User: The target is an HTH cro/C1-type domain-containing protein from Porphyromonas, possibly just one domain of it. Where does this minibinder sit on it?

Target: MENKTKTRTEEQRFQIRKSIGMFLGIDVSTPDENNVVTVTEKRLLNGWLLNQEELKVFGRTVYPERKFKIRAEVYQLDLEQITVEWIKEQMKELGIKRYDIIRQLAIDKSSLSLILSGKRGLSNTMKVAFFYYFNSYLLTELHRNQVTDEEETKK

Starting binder: NEEIIEQLEEIIEQLEKLLERIREAIEDLEEELEDDGTSDEDREELRRQLRFMRRIKRHQRRQLRRLKRMLARIRQ

Predicted starting complex, target first:
């Protein structure tokens, strides 16, 4: 009789799943034959890395019924998408200059020049560093926008 | 730009629905945390989930305000 009887129609599940995917980058599967629902962080739309515990809450939001078991799959970084072209596009979009990268990632000026020209290959470690470096800028930008929004709502 | 306005209104509606579902999830977590049958180990997990969900709620409410200001600018 308590909140354990909470149910959702398939229409409600569809709408909730759509919103979670659109705004949070989280995919909630339909249940398999064992009533297992898989929740996956597919994209880092807000720069947030979510652990299994956090992801499971969204599965329960779509499937509140106790018969369903919620399984979580954390974000899987795809290093093949991290190319020099991708790095340059992130720099342009975020307004990050070469000098910023040299200082903030502690990369030698000559090394960065060779990497960005394609004359030196990107190691997997360097791809990971660039990916999370840009992600940290996204997180910082979101915080900065929050302060600006609050200032605009003050009279 | 009528088409842009309609798209923004749809996005805003979907975000409002998401925020309502997050609010419901927070209420469910709060009720479970207040349940005397909840173990100490389960209480710590619930507290972490609650802090996380409240953070998501604040962030998505900020997104909603940004979208509404964008819509207001386009209409003027």
């Amino acid at each position: 009789m308590e909140n354990k009887t909470k149910t959702r129609t398939e229409e409600q599940r569809f709408q909730i799943r759509k919103s979670i995917g659109m705004f949070l980058g989280i995919d909630v599967s339909t249940p398999d034959e064992n009533n297992v629902v898989t929740v996956t962080e597919k994209r880092l739309l807000n720069g947030w890395l979510l652990n299994q515990e956090e992801l499971k809450v969204f599965g329960r939001t779509v499937y509140p019924e106790r018969k369903f078991k919620i399984r979580a799959e954390v974000y899987q970084l795809d290093l093949e998408q991290i190319t020099v072209e991708w790095i340059k596009e992130q720099m342009k979009e975020l307004g990050i200059k070469r000098y910023d990268i040299i200082r903030q990632l502690a990369i030698d000026k000559s090394s960065l020049s060779l990497i960005l020209s394609g004359k030196r290959g990107l190691s997997n470690t360097m791809k990971v560093a660039f990916f999370y470096y840009f992600n940290s800028y996204l997180l910082t930008e979101l915080h900065r926008n929050q302060v600006t929004d609050e200032e605009e709502t003050k009279k | 730009n009528e088409e842009i306005i309609e798209q923004l209104e749809e996005i805003i509606e979907q975000l409002e629905k998401l925020l309502e579902r997050i609010r419901e999830a927070i209420e469910d977590l709060e009720e479970e945390l207040e349940d005397d049958g909840t173990s100490d180990e389960d209480r710590e997990e619930l507290r972490r989930q609650l802090r996380f969900m409240r953070r998501i709620k604040r962030h998505q409410r900020r997104q909603l305000r940004r979208l509404k200001r964008m819509l207001a600018r386009i209409r003027q």

Advisor: The site is mostly helical. Binder helix 1 lies along the target's Ile16, Ser19 and Phe23, while helix 2 runs past its Glu53, Val57, Phe58 and the loop residue Trp48. All structures here are computed, and every effect comes from comparing predicted interfaces, with nothing measured.

User: What does Leu15→Gln do in binder helix 1?

Advisor: Affinity is expected to stay about the same. Glutamine rests against the target's Phe23 as leucine does, so this contact seems to tolerate a polar side chain. The starting binder remains the working design.

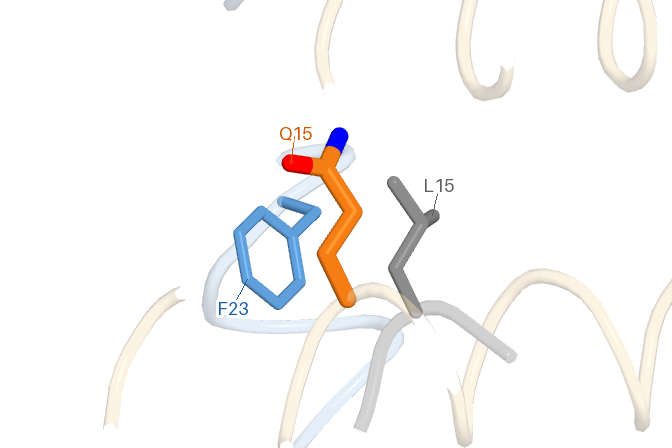
Leu15→Gln beside target Phe23, with the old side chain gray, the new one orange and target residues blue. Each close-up shows one of several predicted models, with close polar atoms joined by dashes; some don't hold up in repeat predictions, and the text doesn't count them.

User: And Ile11→Thr + Leu18→Ile + Arg55→Gln?

Advisor: This variant is expected to reduce affinity and is dropped. In the working design, Ile11 lies on the target's Phe23, Leu18 on its Ser19 and Phe23, and Arg55 of helix 2 grazes its Trp48. The variant has no reliable placement, so its contacts are unknown and no single replacement can be blamed.

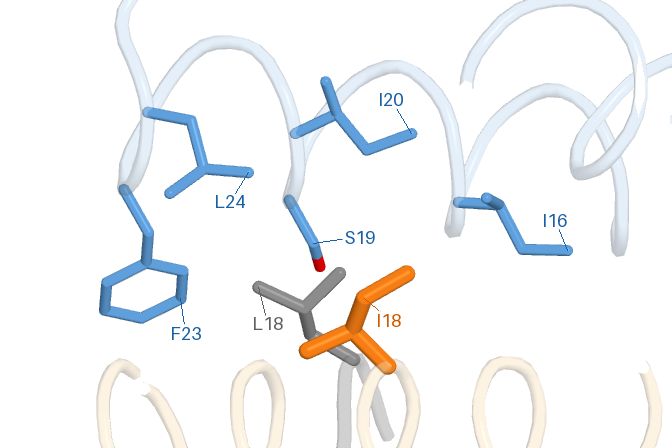
Leu18→Ile with target Ile16, Ser19, Ile20, Phe23 and Leu24.

User: What about Leu18→Gln alone?

Advisor: It is expected to reduce affinity, so leucine stays. The binder's position becomes uncertain, but a plausible reading is that a polar amide is a poor substitute for leucine's hydrophobic fit against the target's Ser19 and Phe23.

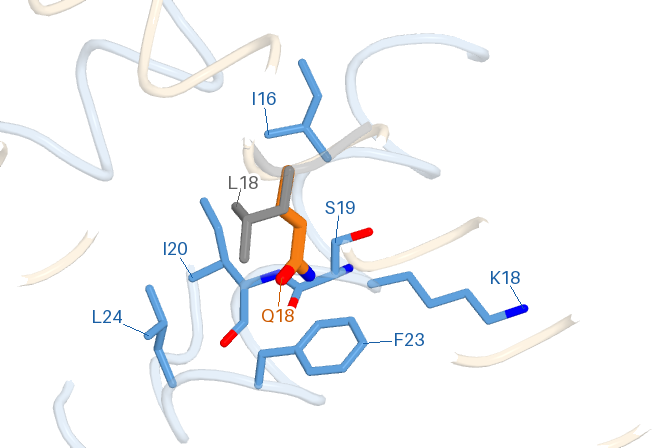
Leu18→Gln, laid onto the earlier pose, near target Ser19, Ile20 and Phe23.

User: How does Leu18→Val + Ala25→Asp + Phe52→Ser fare?

Advisor: Reduced affinity is predicted, with no dependable binding mode, and it is set aside. Besides shortening Leu18, it puts a charge where Ala25 brushes the target's Thr61 and removes the ring that covers the target's Leu50, Glu54 and Phe58. Any of these could contribute.

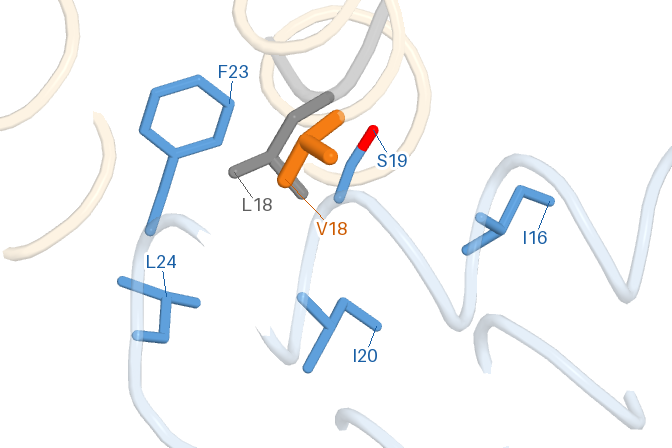
Leu18→Val, superimposed on the earlier pose, near target Ser19, Ile20 and Phe23.

User: And Leu18→Val + Arg55→Gly?

Advisor: The pair is expected to reduce affinity and is not kept. With the placement in doubt, the explanation is tentative: valine may not reach the target's Phe23 as leucine does, while glycine gives up a light touch on the target's Trp48 and may destabilize helix 2.

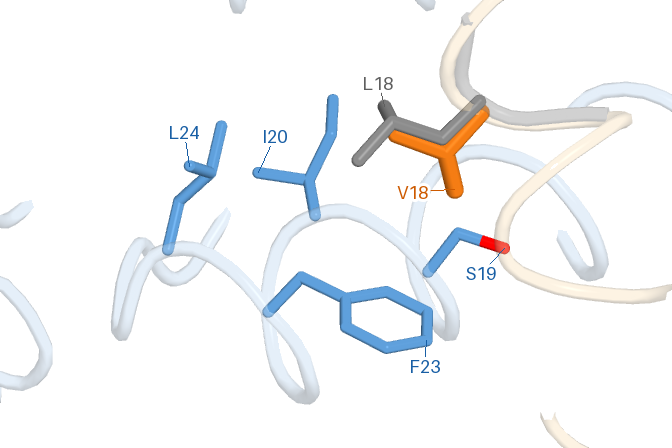
Leu18→Val, overlaid on the earlier pose, with target Ser19, Ile20, Phe23 and Leu24.

User: What happens with Glu13→Arg + Gln60→Leu?

Advisor: This is expected to enhance affinity and becomes the working design. Binder position 13 has no lasting target contact either way. Gln60 lies against the target's Leu24, whereas Leu60 only skims Phe23 and Leu24, and the binder's Ile56 now meets Leu24. Leucine may suit these nonpolar surroundings, but the charge reversal could also matter.

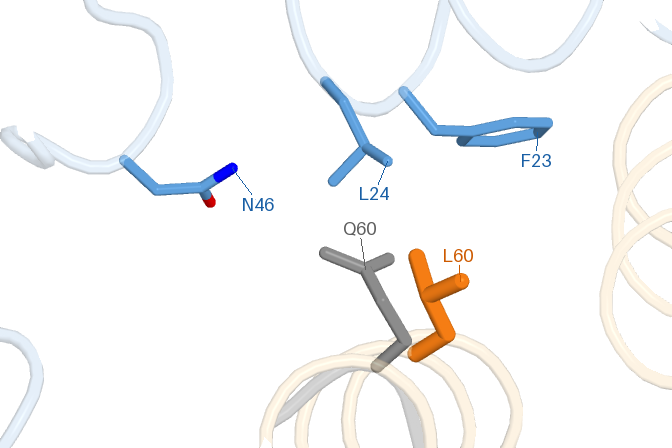
Gln60→Leu with target Phe23, Leu24 and Asn46.

User: What of Ile11→Lys + Glu45→Gln + His59→Phe?

Advisor: Together they are expected to enhance affinity, and all are carried forward. Gln45 keeps contact with the target's Glu53 without facing it with a like charge. Phe59 gives up histidine's hydrogen bond to the target's Asn46 but still lies against Asn46 and Trp48, and adds Leu24. Lys11 only grazes the target's Met22 and Phe23, a looser contact than isoleucine's. Less repulsion and more hydrophobic packing are plausible causes, though neither is isolated.

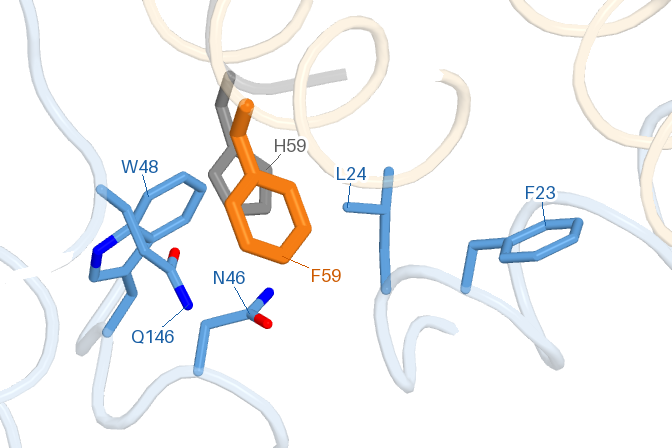
His59→Phe among target Phe23, Leu24, Asn46, Trp48 and Gln146.

User: Does Glu44→Ala matter?

Advisor: Little change in affinity is expected, and the working design stands. Neither side chain at this helix 2 position steadily touches the target, which probably explains it.

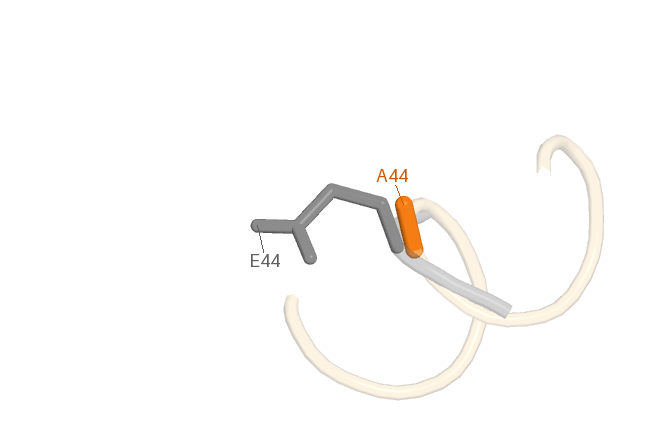
Glu44→Ala, with no target residue close enough to be drawn.

User: How about Lys17→Leu + Glu24→Tyr?

Advisor: Enhanced affinity is predicted, making this the working design. Leu17 reaches the target's Ile16, where lysine makes no stable contact. Tyr24 sacrifices glutamate's salt bridge to the target's Arg8 and just brushes its Lys4. The binder's Leu18 and Ala25 also settle against the target's Ile20 and Thr61 respectively, though Ile56 leaves the target's Leu24. Helix 1 may be better seated overall.

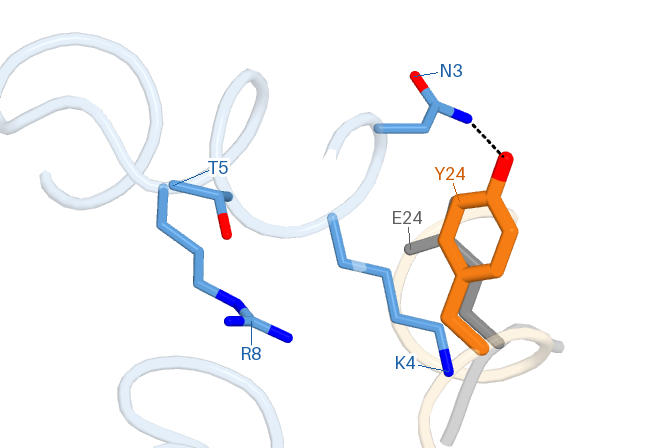
Glu24→Tyr near target Asn3, Lys4, Thr5 and Arg8.

User: And Gln14→Phe + Ala25→Lys + Phe52→Met?

Advisor: The combination is expected to reduce affinity, so it is discarded. Phe14 lies against the target's Gln15 and Lys18 and keeps the backbone hydrogen bond to Ser19, but loses glutamine's bond to Gln15. Lys25 contacts the target's Val57 instead of Thr61. Met52 retains the target's Glu54, Val57 and Phe58 but misses Leu50. The lost bond and the lost ring are both candidate causes.

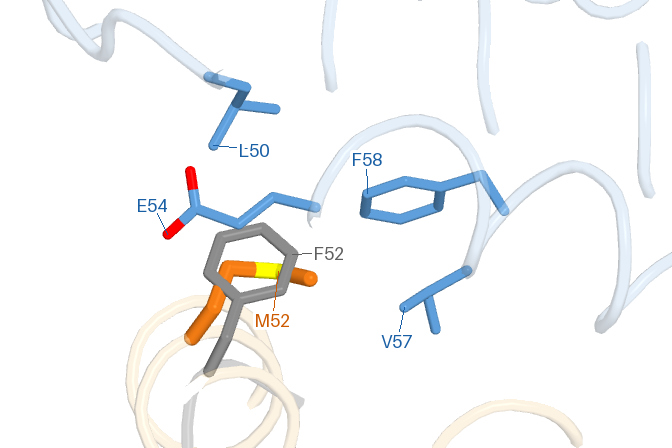
Phe52→Met with target Leu50, Glu54, Val57 and Phe58.

User: What does Ile22→Lys + Phe52→Gln do?

Advisor: It is expected to reduce affinity sharply and is not adopted. Ile22 only skims the target's Thr61, while Phe52 spans its Leu50, Glu54, Val57 and Phe58. Polar side chains probably suit this largely hydrophobic area poorly, but the variant cannot be placed with confidence.

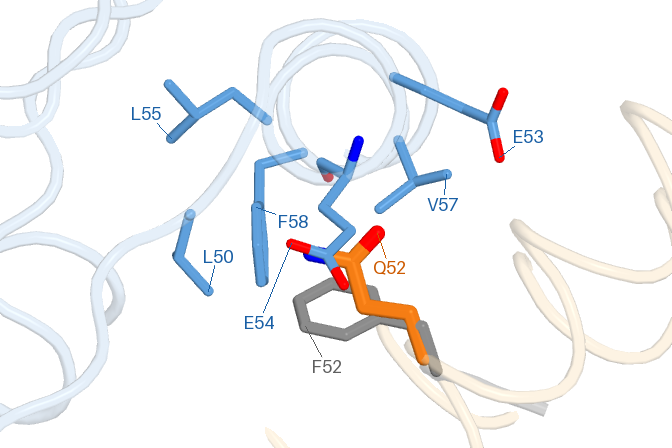
Phe52→Gln, laid onto the earlier pose, near target Leu50, Glu54, Val57 and Phe58.

User: And Leu18→Ile + Met53→Gly + Ile56→Leu?

Advisor: A large reduction in affinity is expected, so the working design is unchanged. Ile18 keeps the target's Ser19 but loses Ile20, and Gly53 hardly reaches the target's Val57, which methionine covers. Leu56 holds the target's Trp48 and Phe58 and adds Leu24. The binder's Gln14 also loses its backbone bond to the target's Ser19. Poorer packing and a helix-weakening glycine may both contribute.

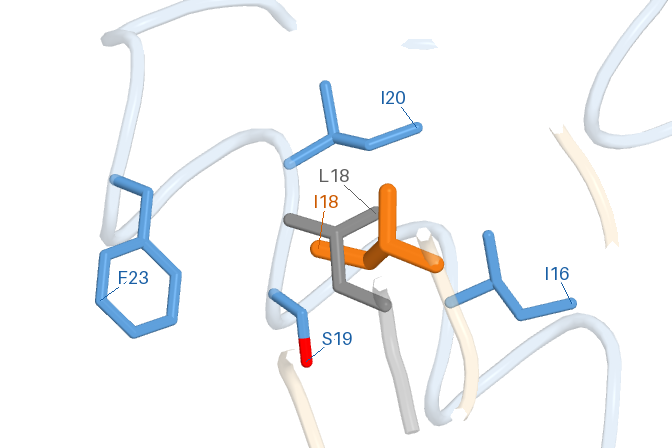
Leu18→Ile beside target Ile16, Ser19, Ile20 and Phe23.

User: What about Ala25→Gln?

Advisor: Predicted affinity is essentially unchanged, and alanine stays. Glutamine keeps the contact with the target's Thr61 and adds hydrogen bonds to it and to the Val57 backbone. However, the binder's Gln45 and Gln49 lose contact with the target's Glu53, which may cancel the gain.

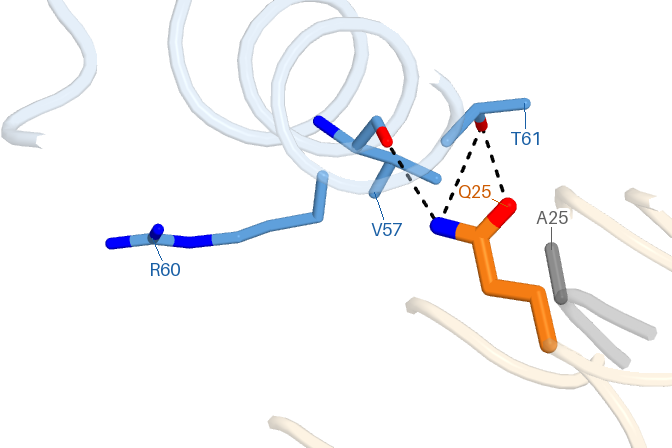
Ala25→Gln with target Val57, Arg60 and Thr61.

User: How does Arg21→Tyr fare?

Advisor: This replacement is expected to enhance affinity and joins the working design. Arginine rests on the target's Ile16; tyrosine does too, while also lying against Arg8 and hydrogen bonding to Gln12. A neutral ring with a hydroxyl seems better suited than a positive charge beside the target's arginine. The binder's Met53 gains the target's Phe58, while Leu17 loses the target's Ile16.

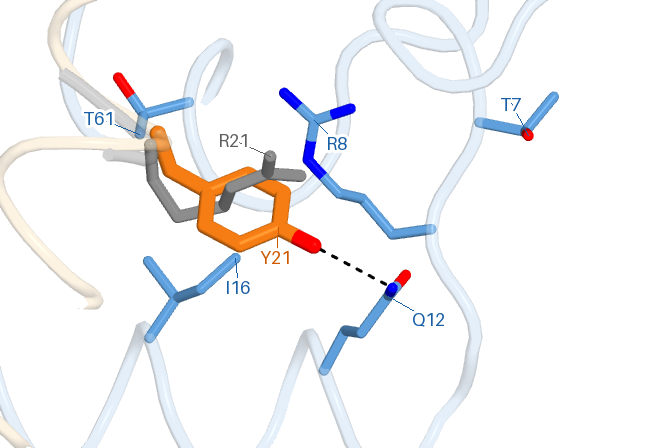
Arg21→Tyr near target Arg8, Gln12 and Ile16.

User: And Gln49→Tyr + Ile56→Leu + Arg62→His?

Advisor: These are expected to reduce affinity greatly, and none is kept. Tyr49 still lies on the target's Glu53 and Val57 but lacks glutamine's hydrogen bond to the Glu53 backbone. His62 keeps the target's Gln146 but loses the acidic Asp149. Leu56 again adds the target's Leu24, while the binder's Leu18 slips off the target's Phe23. The lost polar contacts may matter, though Leu56 is common to this and an earlier steep decline.

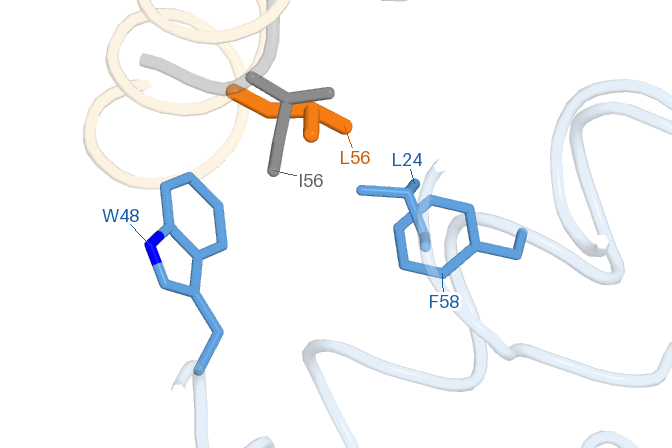
Ile56→Leu with target Leu24, Trp48 and Phe58.

User: What does Leu15→Ile do?

Advisor: No appreciable change in affinity is expected, so Leu15 remains. Isoleucine sits on the target's Phe23 just as leucine and glutamine do, suggesting a permissive position.

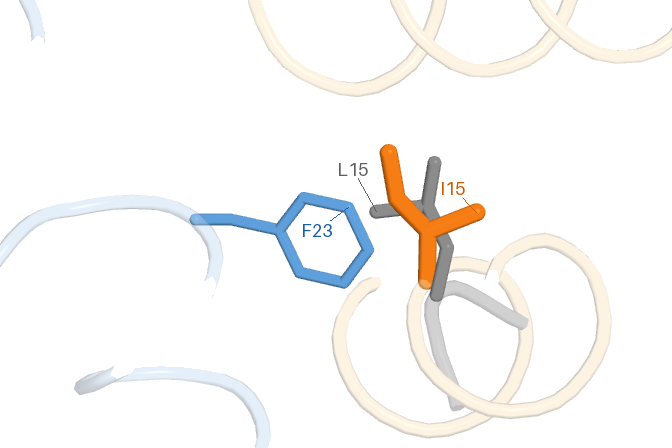
Leu15→Ile beside target Phe23.

User: And Lys11→Phe?

Advisor: Affinity is expected to hold roughly level, and lysine is retained. The ring rests on the target's Met22, where lysine only brushes Met22 and Phe23. This contact may be too peripheral to add much.

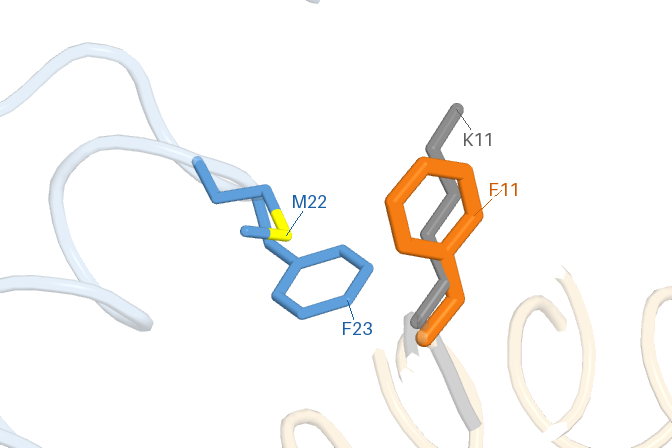
Lys11→Phe with target Met22 and Phe23.

User: Which design comes out best overall?

Advisor: The working design, carrying Ile11→Lys + Glu13→Arg + Lys17→Leu + Arg21→Tyr + Glu24→Tyr + Glu45→Gln + His59→Phe + Gln60→Leu. It is expected to enhance affinity greatly over the start, and its interface is confidently predicted.

Its sequence is: NEEIIEQLEEKIRQLELLLEYIRYAIEDLEEELEDDGTSDEDREQLRRQLRFMRRIKRFLRRQLRRLKRMLARIRQ

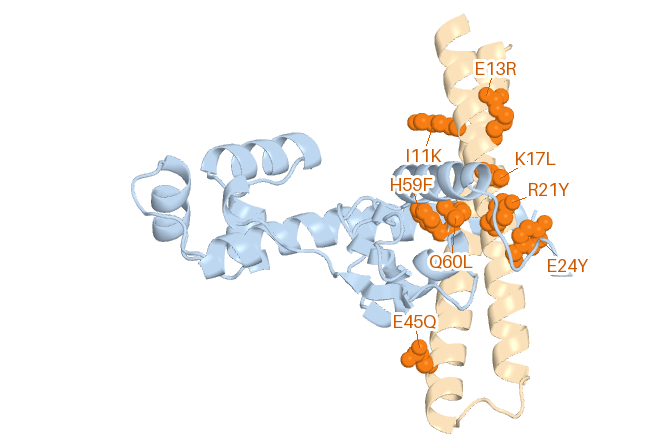
The whole final complex, with the target pale blue, the binder pale orange and side chains that differ from the start as orange spheres.

User: What does this target want from a binder?

Advisor: The predictions favor a hydrophobic center with well-placed polar contacts around it. On helix 1, that means leucine at 18 against the target's Ser19, Ile20 and Phe23, and tyrosine at 21 against its Arg8, Gln12 and Ile16. Single replacements support both. Gln14 supplies hydrogen bonds to the target's Gln15 and Ser19.

On helix 2, they favor Phe52, Met53, Ile56 and Phe59 over the patch formed by the target's Trp48, Leu50, Val57 and Phe58, though that evidence comes from combined replacements. Neutral Gln45 and Gln49 and positive Arg48 face the target's Glu53, and the binder's Arg62, Arg66 and Arg69 meet its Asp149.

Binder positions 11, 15 and 44 look tolerant, and extra hydrogen bonds at 25 bring no net predicted gain. The predictions argue against polar or beta-branched residues at 18, losing the ring at 52, glycine within helix 2, and like charges facing the target's Arg8 or Glu53.